User: What chemical problem does this site on a bacterial anti-sigma factor antagonist pose for an antibody Fv?

The target sequence: MMFSKTVEGDAIRIEISGQLDSMTAPELRPSFEALLQENPKRIVLDLSGLRLIDSSGVGAIVSLFKQVRAAGGAFEVVGVQGQPRSIFQVLRLDRVFNIA

The starting Fv: VH: DVQLQESGPSLVKPSQTLSLTCSVTGDSITSLLWSWIRKFPGNRLEYMGYVHFDGDTFYNPSLKSRISITRDTSKNQYYLDLNSVTTEDTATYYCANGLGEYWGQGTLVTVSA VL: DIVLTQSPATLSVTPGNSVSLSCRASQSVDNILHWYQQKSHESPRLLIKFASILESGIPSRFSGSGSGTDFTLSINSVETEDFGMYFCQQSGDDNRTFGGGTKLEIK

Predicted structure:
Amino acid sequence: MMFSKTVEGDAIRIEISGQLDSMTAPELRPSFEALLQENPKRIVLDLSGLRLIDSSGVGAIVSLFKQVRAAGGAFEVVGVQGQPRSIFQVLRLDRVFNIA
Amino acid sequence: DVQLQESGPSLVKPSQTLSLTCSVTGDSITSLLWSWIRKFPGNRLEYMGYVHFDGDTFYNPSLKSRISITRDTSKNQYYLDLNSVTTEDTATYYCANGLGEYWGQGTLVTVSA
Amino acid sequence: DIVLTQSPATLSVTPGNSVSLSCRASQSVDNILHWYQQKSHESPRLLIKFASILESGIPSRFSGSGSGTDFTLSINSVETEDFGMYFCQQSGDDNRTFGGGTKLEIK
């Protein structure tokens, strides 16, 4: 699992790649906490490199989404494909994140 | 670890409301999607519906608006209400997470006069 | 509703032999088809998700294949603990439906 962060204009772009599950999702917690301390106005979460996700991984993403939105920020998910896209569909996150 | 447990009455009279509680530990019910499923005598499973983390619900059309699924986020519990029950509602009721990775142990509810 | 038809309804097998269970959907569910095992007095146990992905902790003698409308659960070298009910379930739409089940029993 790999994580990267880039400032792009008025947004912070977050990239997560590889596998996000109960074994790897805890590795994101320090990065997400640091990100939330910045009080970001707009997050673009790029999942194009994500190949595998489970409920623990989705839970981590949804937790970040809810905290960004509660602080007044915008949150987008882009690039989701393959198994992660099917998981998002089953959990009805396609309509939450406007995934086509 | 995520754990789910059903609780409620084991016997309900016809025309009453069947009310069950699912208690969740190891995860927050404000995360993702949470389901009710039932298994009839004869091994037929029926998906009853879900509550989504944003508060939206889905109900199986076969239940004809008799069903309500609600939650109490402060208790980390979600609930099933099934109105106007008949003997045909006798079943084992399960709660489960959205991907079916975790299920409660099930609770048998008998509808009988 | 998407109807899932499982066959056979009952499958008798001698331990050590291999079996295949069929699930057919009334319309395409892509790969959003899951397999559950349920033994007497137990809750359903997820075996295979998204047609072919083995759930963590499930023995490798279980495998799944198929897409669209035709799906197969295979058990190589059936063990005595494998006897019980097997259900397919689709979650391609909100009204997640189950198949009628296949009973796997000792021959």

Reply: The binder must cover exposed leucines, valines and isoleucine on helices and loops while accommodating the serines and charged side chains among them. All structures and outcomes here are model predictions, untested by experiment. Numbering is sequential along each chain, and residues without a heavy-chain or light-chain label are the target's.

User: What does the step with heavy-chain Leu32His and Leu99His do?

Reply: It is predicted to bind far worse. Heavy-chain Leu32, in CDR-H1, lies against Val58, Val62 and Leu91, and heavy-chain Leu99, in CDR-H3, against Ile87, Val90 and Leu91. With histidines, the model cannot place the binder reliably. Polar rings probably suit this greasy patch poorly.

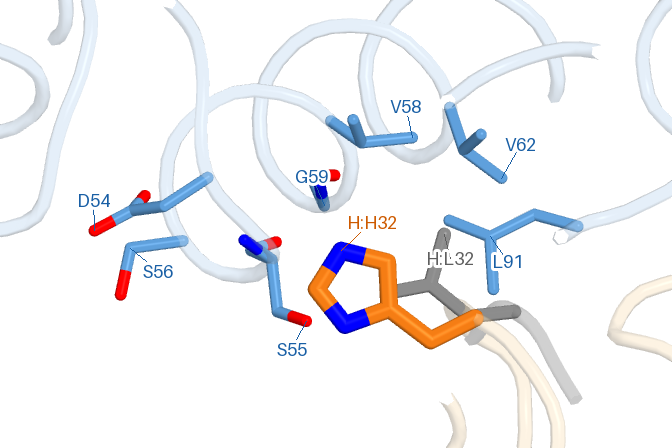
Heavy-chain Leu32His, superimposed on the earlier pose near Val58, Val62 and Leu91, with the old side chain gray, the new orange and target residues blue. Here and below, any dashes link polar atoms that lie close in one sampled model; some don't hold up in repeat predictions, and the text doesn't count them.

User: And heavy-chain Leu33Val with Asn97Tyr?

Reply: The modelled interaction gets weaker. The valine keeps its predecessor's Leu91 contact, and the tyrosine leans on Ser55, previously only grazed. However, heavy-chain Leu32 and Leu99 both lose Leu91, suggesting disturbed hydrophobic packing.

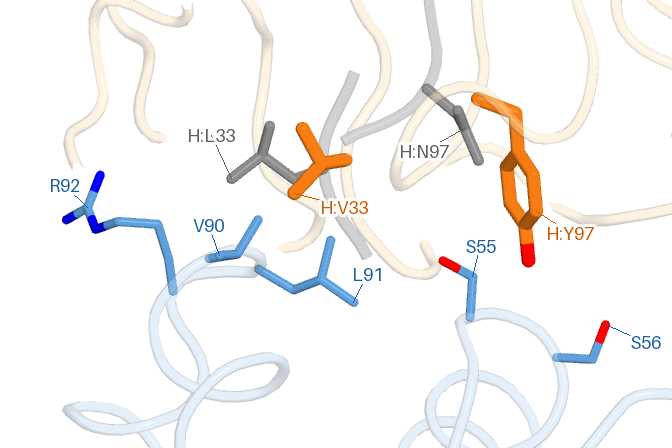
Heavy-chain Leu33Val and Asn97Tyr near Ser55 and Leu91.

User: What about heavy-chain Ser31Trp with Glu101Thr?

Reply: Predicted binding is reduced. Tryptophan reaches Val62 and Ser63, where serine made little contact, but the shorter threonine gives up the glutamate's hydrogen bond to Ser55. That loss may outweigh the added packing.

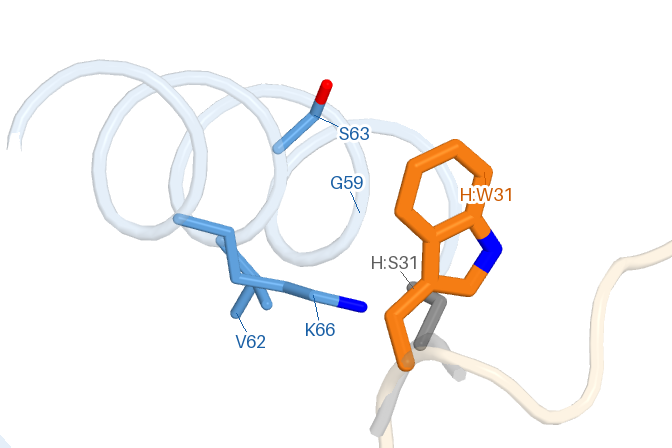
Heavy-chain Ser31Trp beside Val62 and Ser63.

User: How do heavy-chain Leu33Phe and light-chain Gly92Phe fare?

Reply: This variant is expected to be a weaker binder. The heavy-chain ring meets Leu91, as leucine did, and the light-chain ring only brushes Gln89. The extra bulk finds no new partners, while heavy-chain Leu32 loses Gly59 and Leu91.

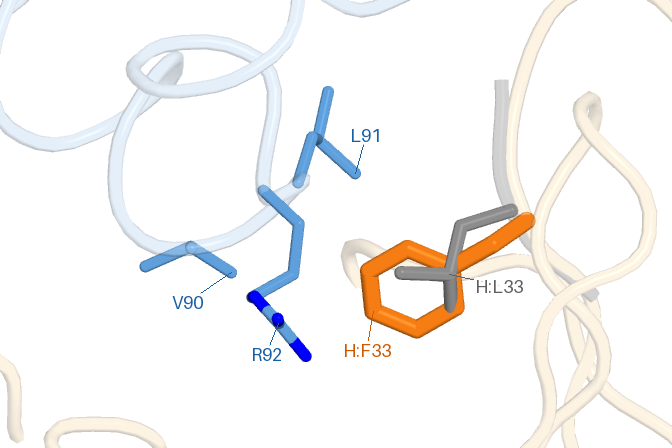
Heavy-chain Leu33Phe beside Leu91.

User: And heavy-chain Ser31Arg with light-chain Phe50Arg?

Reply: The pair is less likely to bind, by the model. The heavy-chain arginine hydrogen-bonds to the Ser55 backbone, but heavy-chain Glu101 loses its bond to that residue. In CDR-L2, arginine keeps the phenylalanine's Ser86 and Ile87 contacts but drops Val90. A charge may be unwelcome beside these nonpolar side chains.

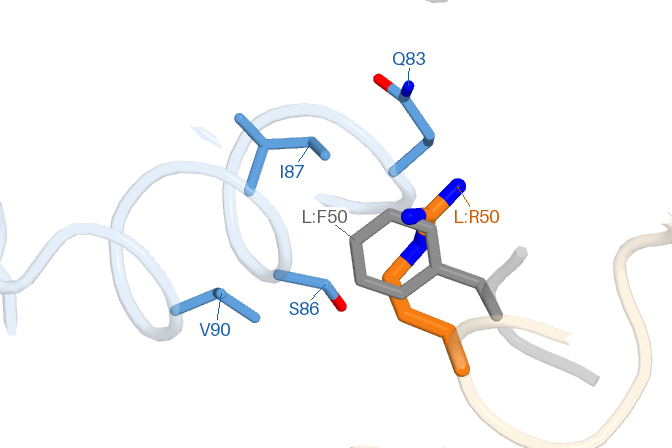
Light-chain Phe50Arg near Ser86, Ile87 and Val90.

User: What follows from heavy-chain Ser31Tyr and His52Trp?

Reply: Predicted binding is essentially unchanged, so the starting design remains the current lead. Tyrosine adds a hydrogen bond to Ser63. In CDR-H2, tryptophan preserves the histidine's bond to the Leu91 backbone and extends to Arg95 and Val96. Heavy-chain Leu32 loses Leu91, perhaps cancelling those gains.

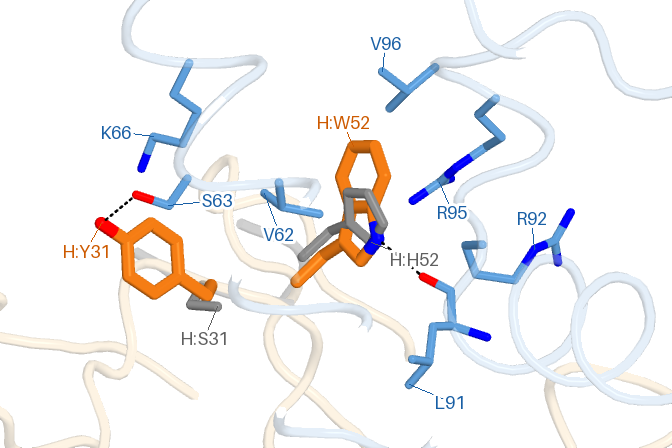
Heavy-chain His52Trp and Ser31Tyr with Ser63, Leu91, Arg95 and Val96.

User: What about heavy-chain Leu32Val with light-chain Arg96Phe?

Reply: The design is predicted to bind worse. The shorter valine keeps Val58 and Leu91 and picks up Leu93, but loses Ser55, Gly59 and Val62. Phenylalanine cannot replace the arginine's hydrogen bond to the Val90 backbone. Either swap could be responsible.

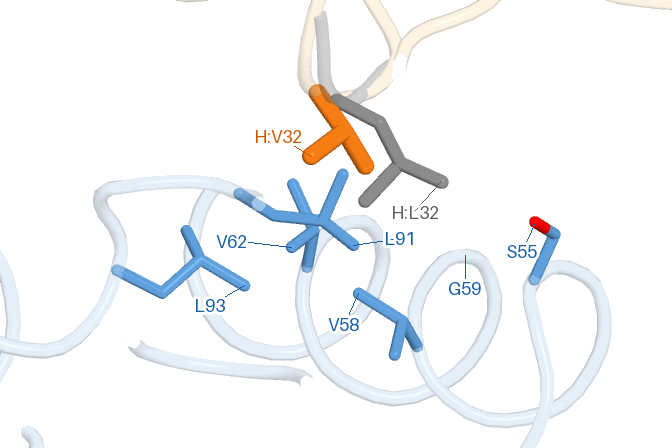
Heavy-chain Leu32Val among Val58, Val62, Leu91 and Leu93.

User: And heavy-chain Gly100Gln with light-chain Gly92Lys?

Reply: Predicted binding is improved, and this becomes the current lead. The glutamine makes no lasting target contact, and the lysine, like the glycine before it, only skims Gln89 and Arg92. Light-chain Asp94 gains a salt bridge to Arg95, but the contacts offer little explanation. Replacing flexible glycines might steady the CDR3 loops.

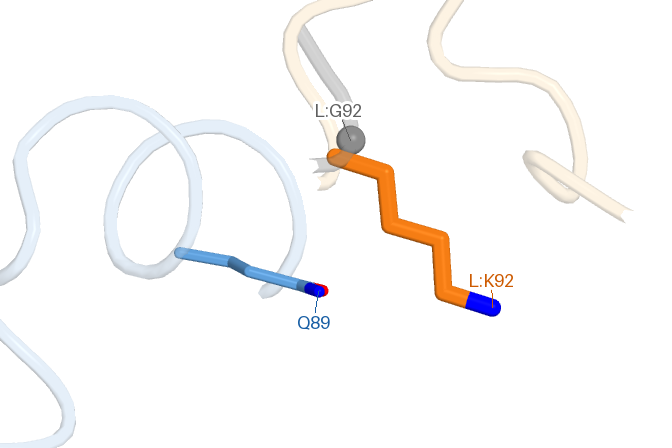
Light-chain Gly92Lys near Gln89.

User: On that background, what do heavy-chain Leu99Tyr and Glu101Tyr do?

Reply: The modelled interaction gets much weaker. The first tyrosine keeps the leucine's Ile87 and Leu91 contacts but loses Val90, and the second forfeits the Ser55 hydrogen bond. Large rings seem to fit this stretch of CDR-H3 poorly.

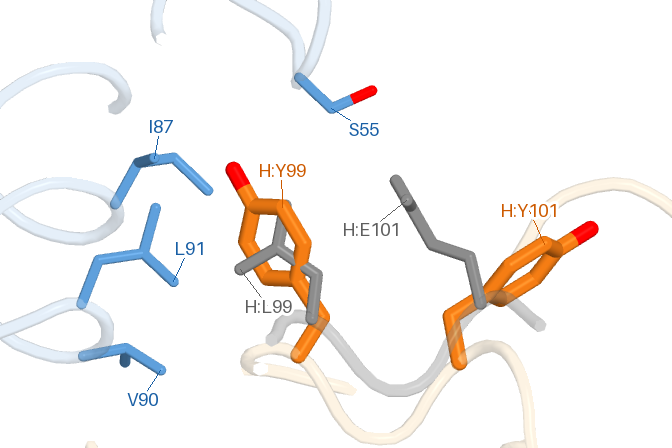
Heavy-chain Leu99Tyr and Glu101Tyr with Ser55, Ile87, Val90 and Leu91.

User: How about heavy-chain Asn97Asp with Gly98Gln?

Reply: By the model, binding becomes less likely. Glutamine rests on Leu91, which glycine hardly reached, but aspartate loses the asparagine's faint Ser55 contact. Heavy-chain Leu32 and Glu101 also let go of Ser55, a plausible cause.

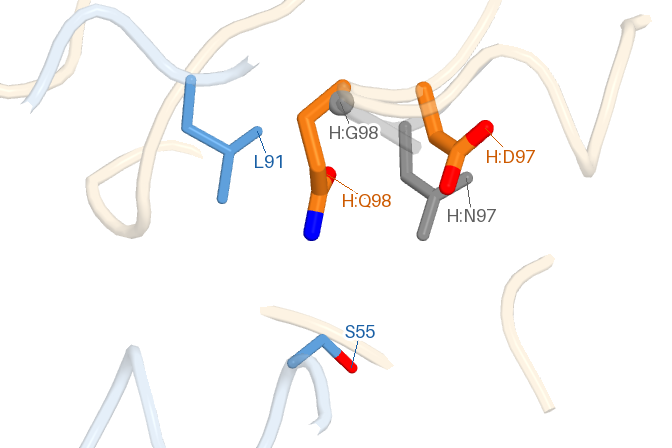
Heavy-chain Gly98Gln and Asn97Asp near Ser55 and Leu91.

User: What happens with heavy-chain Phe53Met and light-chain Asp94Ser?

Reply: This is expected to be a stronger binder, and both swaps join the current lead. Methionine keeps Val62 while shedding the ring's contacts with Phe65, Lys66, Leu93 and Val96, and serine gives up salt bridges to Arg92 and Arg95. Meanwhile, heavy-chain Leu32 regains Val62 and heavy-chain His52 bonds to the Arg92 backbone. Slimmer side chains may let these neighbours settle better.

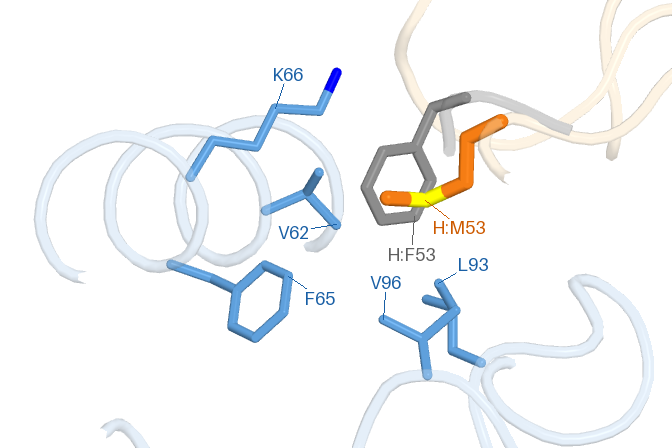
Heavy-chain Phe53Met near Val62, Phe65, Leu93 and Val96.

User: And light-chain His34Phe with Phe50Val?

Reply: The pair is predicted to bind better and is carried forward. The new CDR-L1 phenylalanine covers Val90, whereas histidine had no stable target contact. Valine relinquishes Val90, keeps Ser86 and Ile87, and adds Gln83. Light-chain Asn31 also gains a hydrogen bond to Ser86. The swaps look complementary, one taking over a nonpolar contact that the other vacates.

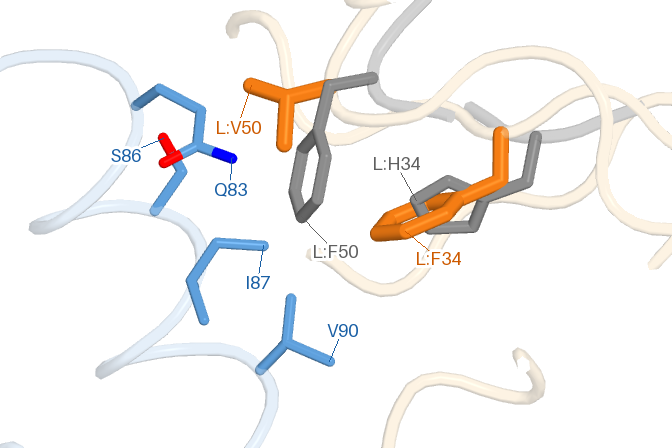
Light-chain Phe50Val and His34Phe with Gln83, Ser86, Ile87 and Val90.

User: What about heavy-chain Asn97Gln with light-chain Ser94Trp?

Reply: Predicted binding is sharply reduced. In the current lead, the asparagine hydrogen-bonds to Ser55, and the longer glutamine loses that bond. Tryptophan lies against Arg92, which serine only grazed, but heavy-chain Leu99 loses Asp54 and Ser55. The fit around Ser55 appears sensitive.

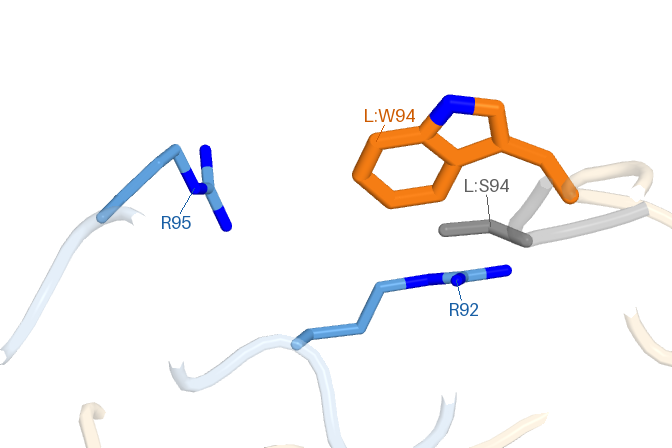
Light-chain Ser94Trp near Arg92 and Arg95.

User: And heavy-chain Tyr50Arg with Gly98Ile?

Reply: These make the design far less likely to bind, by the model. Tyrosine's packing against Arg92 gives way to a nearby positive charge, probably repulsive. Isoleucine loses even the glycine's slight contact with Val90 and Leu91, and heavy-chain His52 loses its Leu91 backbone bond.

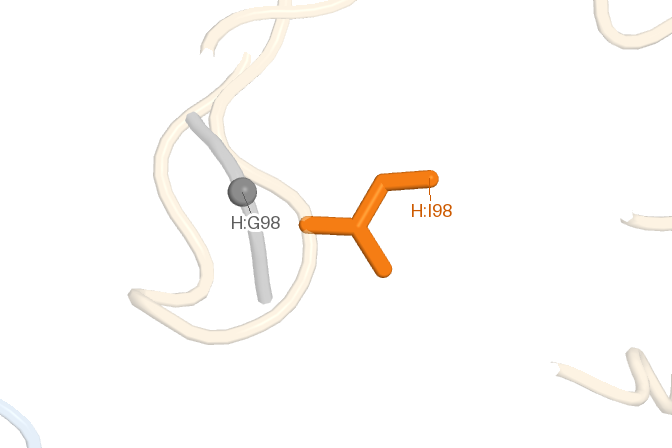
Heavy-chain Gly98Ile, with the old binder superimposed on the new pose and no target residue close enough to draw.

User: How do heavy-chain Leu99Phe and light-chain Ser91Ile fare?

Reply: A much weaker binder is expected. Phenylalanine gains Val58 but loses the leucine's Asp54 and Val90 contacts, while isoleucine meets Val90 just as serine did. Heavy-chain Glu101 loses its Ser55 backbone bond. Together, the larger side chains may crowd the interface.

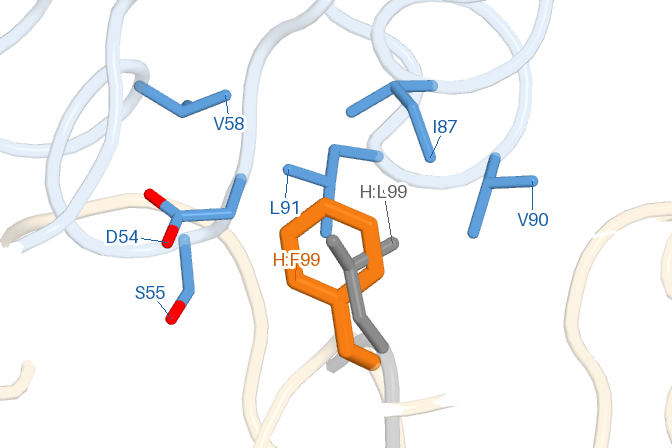
Heavy-chain Leu99Phe among Asp54, Val58, Val90 and Leu91.

User: What about heavy-chain Glu101Arg with light-chain Ile32His?

Reply: The modelled interaction weakens. Arginine removes a negative charge near Asp54, but also the glutamate's hydrogen bonds to the Ser55 side chain and backbone. Histidine keeps the isoleucine's contacts and adds Val90 and a Gln89 hydrogen bond, apparently too little compensation.

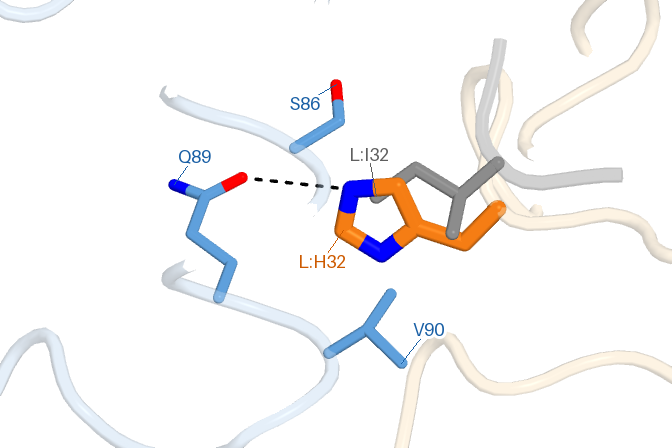
Light-chain Ile32His beside Ser86, Gln89 and Val90.

User: Which design is best overall?

Reply: The one carrying heavy-chain Phe53Met and Gly100Gln with light-chain His34Phe, Phe50Val, Gly92Lys and Asp94Ser. It is predicted to bind far better than the start, with a confidently modelled interface.

Its sequence: VH: DVQLQESGPSLVKPSQTLSLTCSVTGDSITSLLWSWIRKFPGNRLEYMGYVHMDGDTFYNPSLKSRISITRDTSKNQYYLDLNSVTTEDTATYYCANGLQEYWGQGTLVTVSA VL: DIVLTQSPATLSVTPGNSVSLSCRASQSVDNILFWYQQKSHESPRLLIKVASILESGIPSRFSGSGSGTDFTLSINSVETEDFGMYFCQQSKDSNRTFGGGTKLEIK

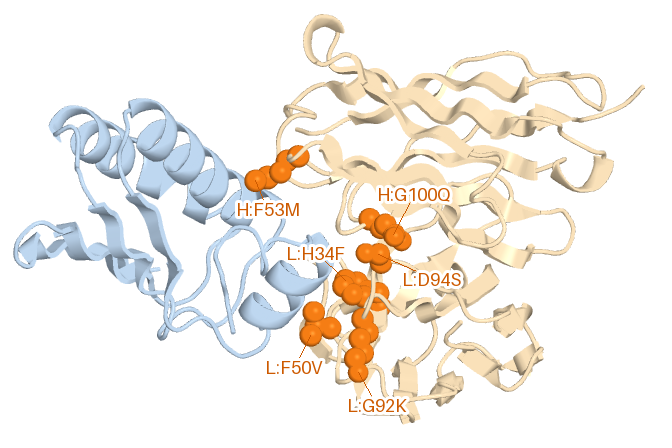
The whole final complex, with the target pale blue, the binder pale orange and side chains that differ from the start as orange spheres.

User: So what does this target want from a binder?

Reply: Swaps come in pairs, so individual roles are inferred. The predictions favor leucines at heavy-chain 32 and 99 over the patch formed by Val58, Val62, Ile87, Val90 and Leu91. Around them, they favor flexible methionine at heavy-chain 53, and phenylalanine at light-chain 34 paired with a compact valine at light-chain 50.

They also favor well-placed hydrogen bonds: heavy-chain Asn97 and Glu101 to Ser55, heavy-chain His52 to the Leu91 backbone, and light-chain Arg96 to the Val90 backbone. Salt bridges from light-chain 94 appear dispensable.

They argue against rings at heavy-chain 99, replacing heavy-chain Gly98, arginine at heavy-chain 50 facing Arg92, and added bulk that costs existing contacts with Ser55 or Leu91.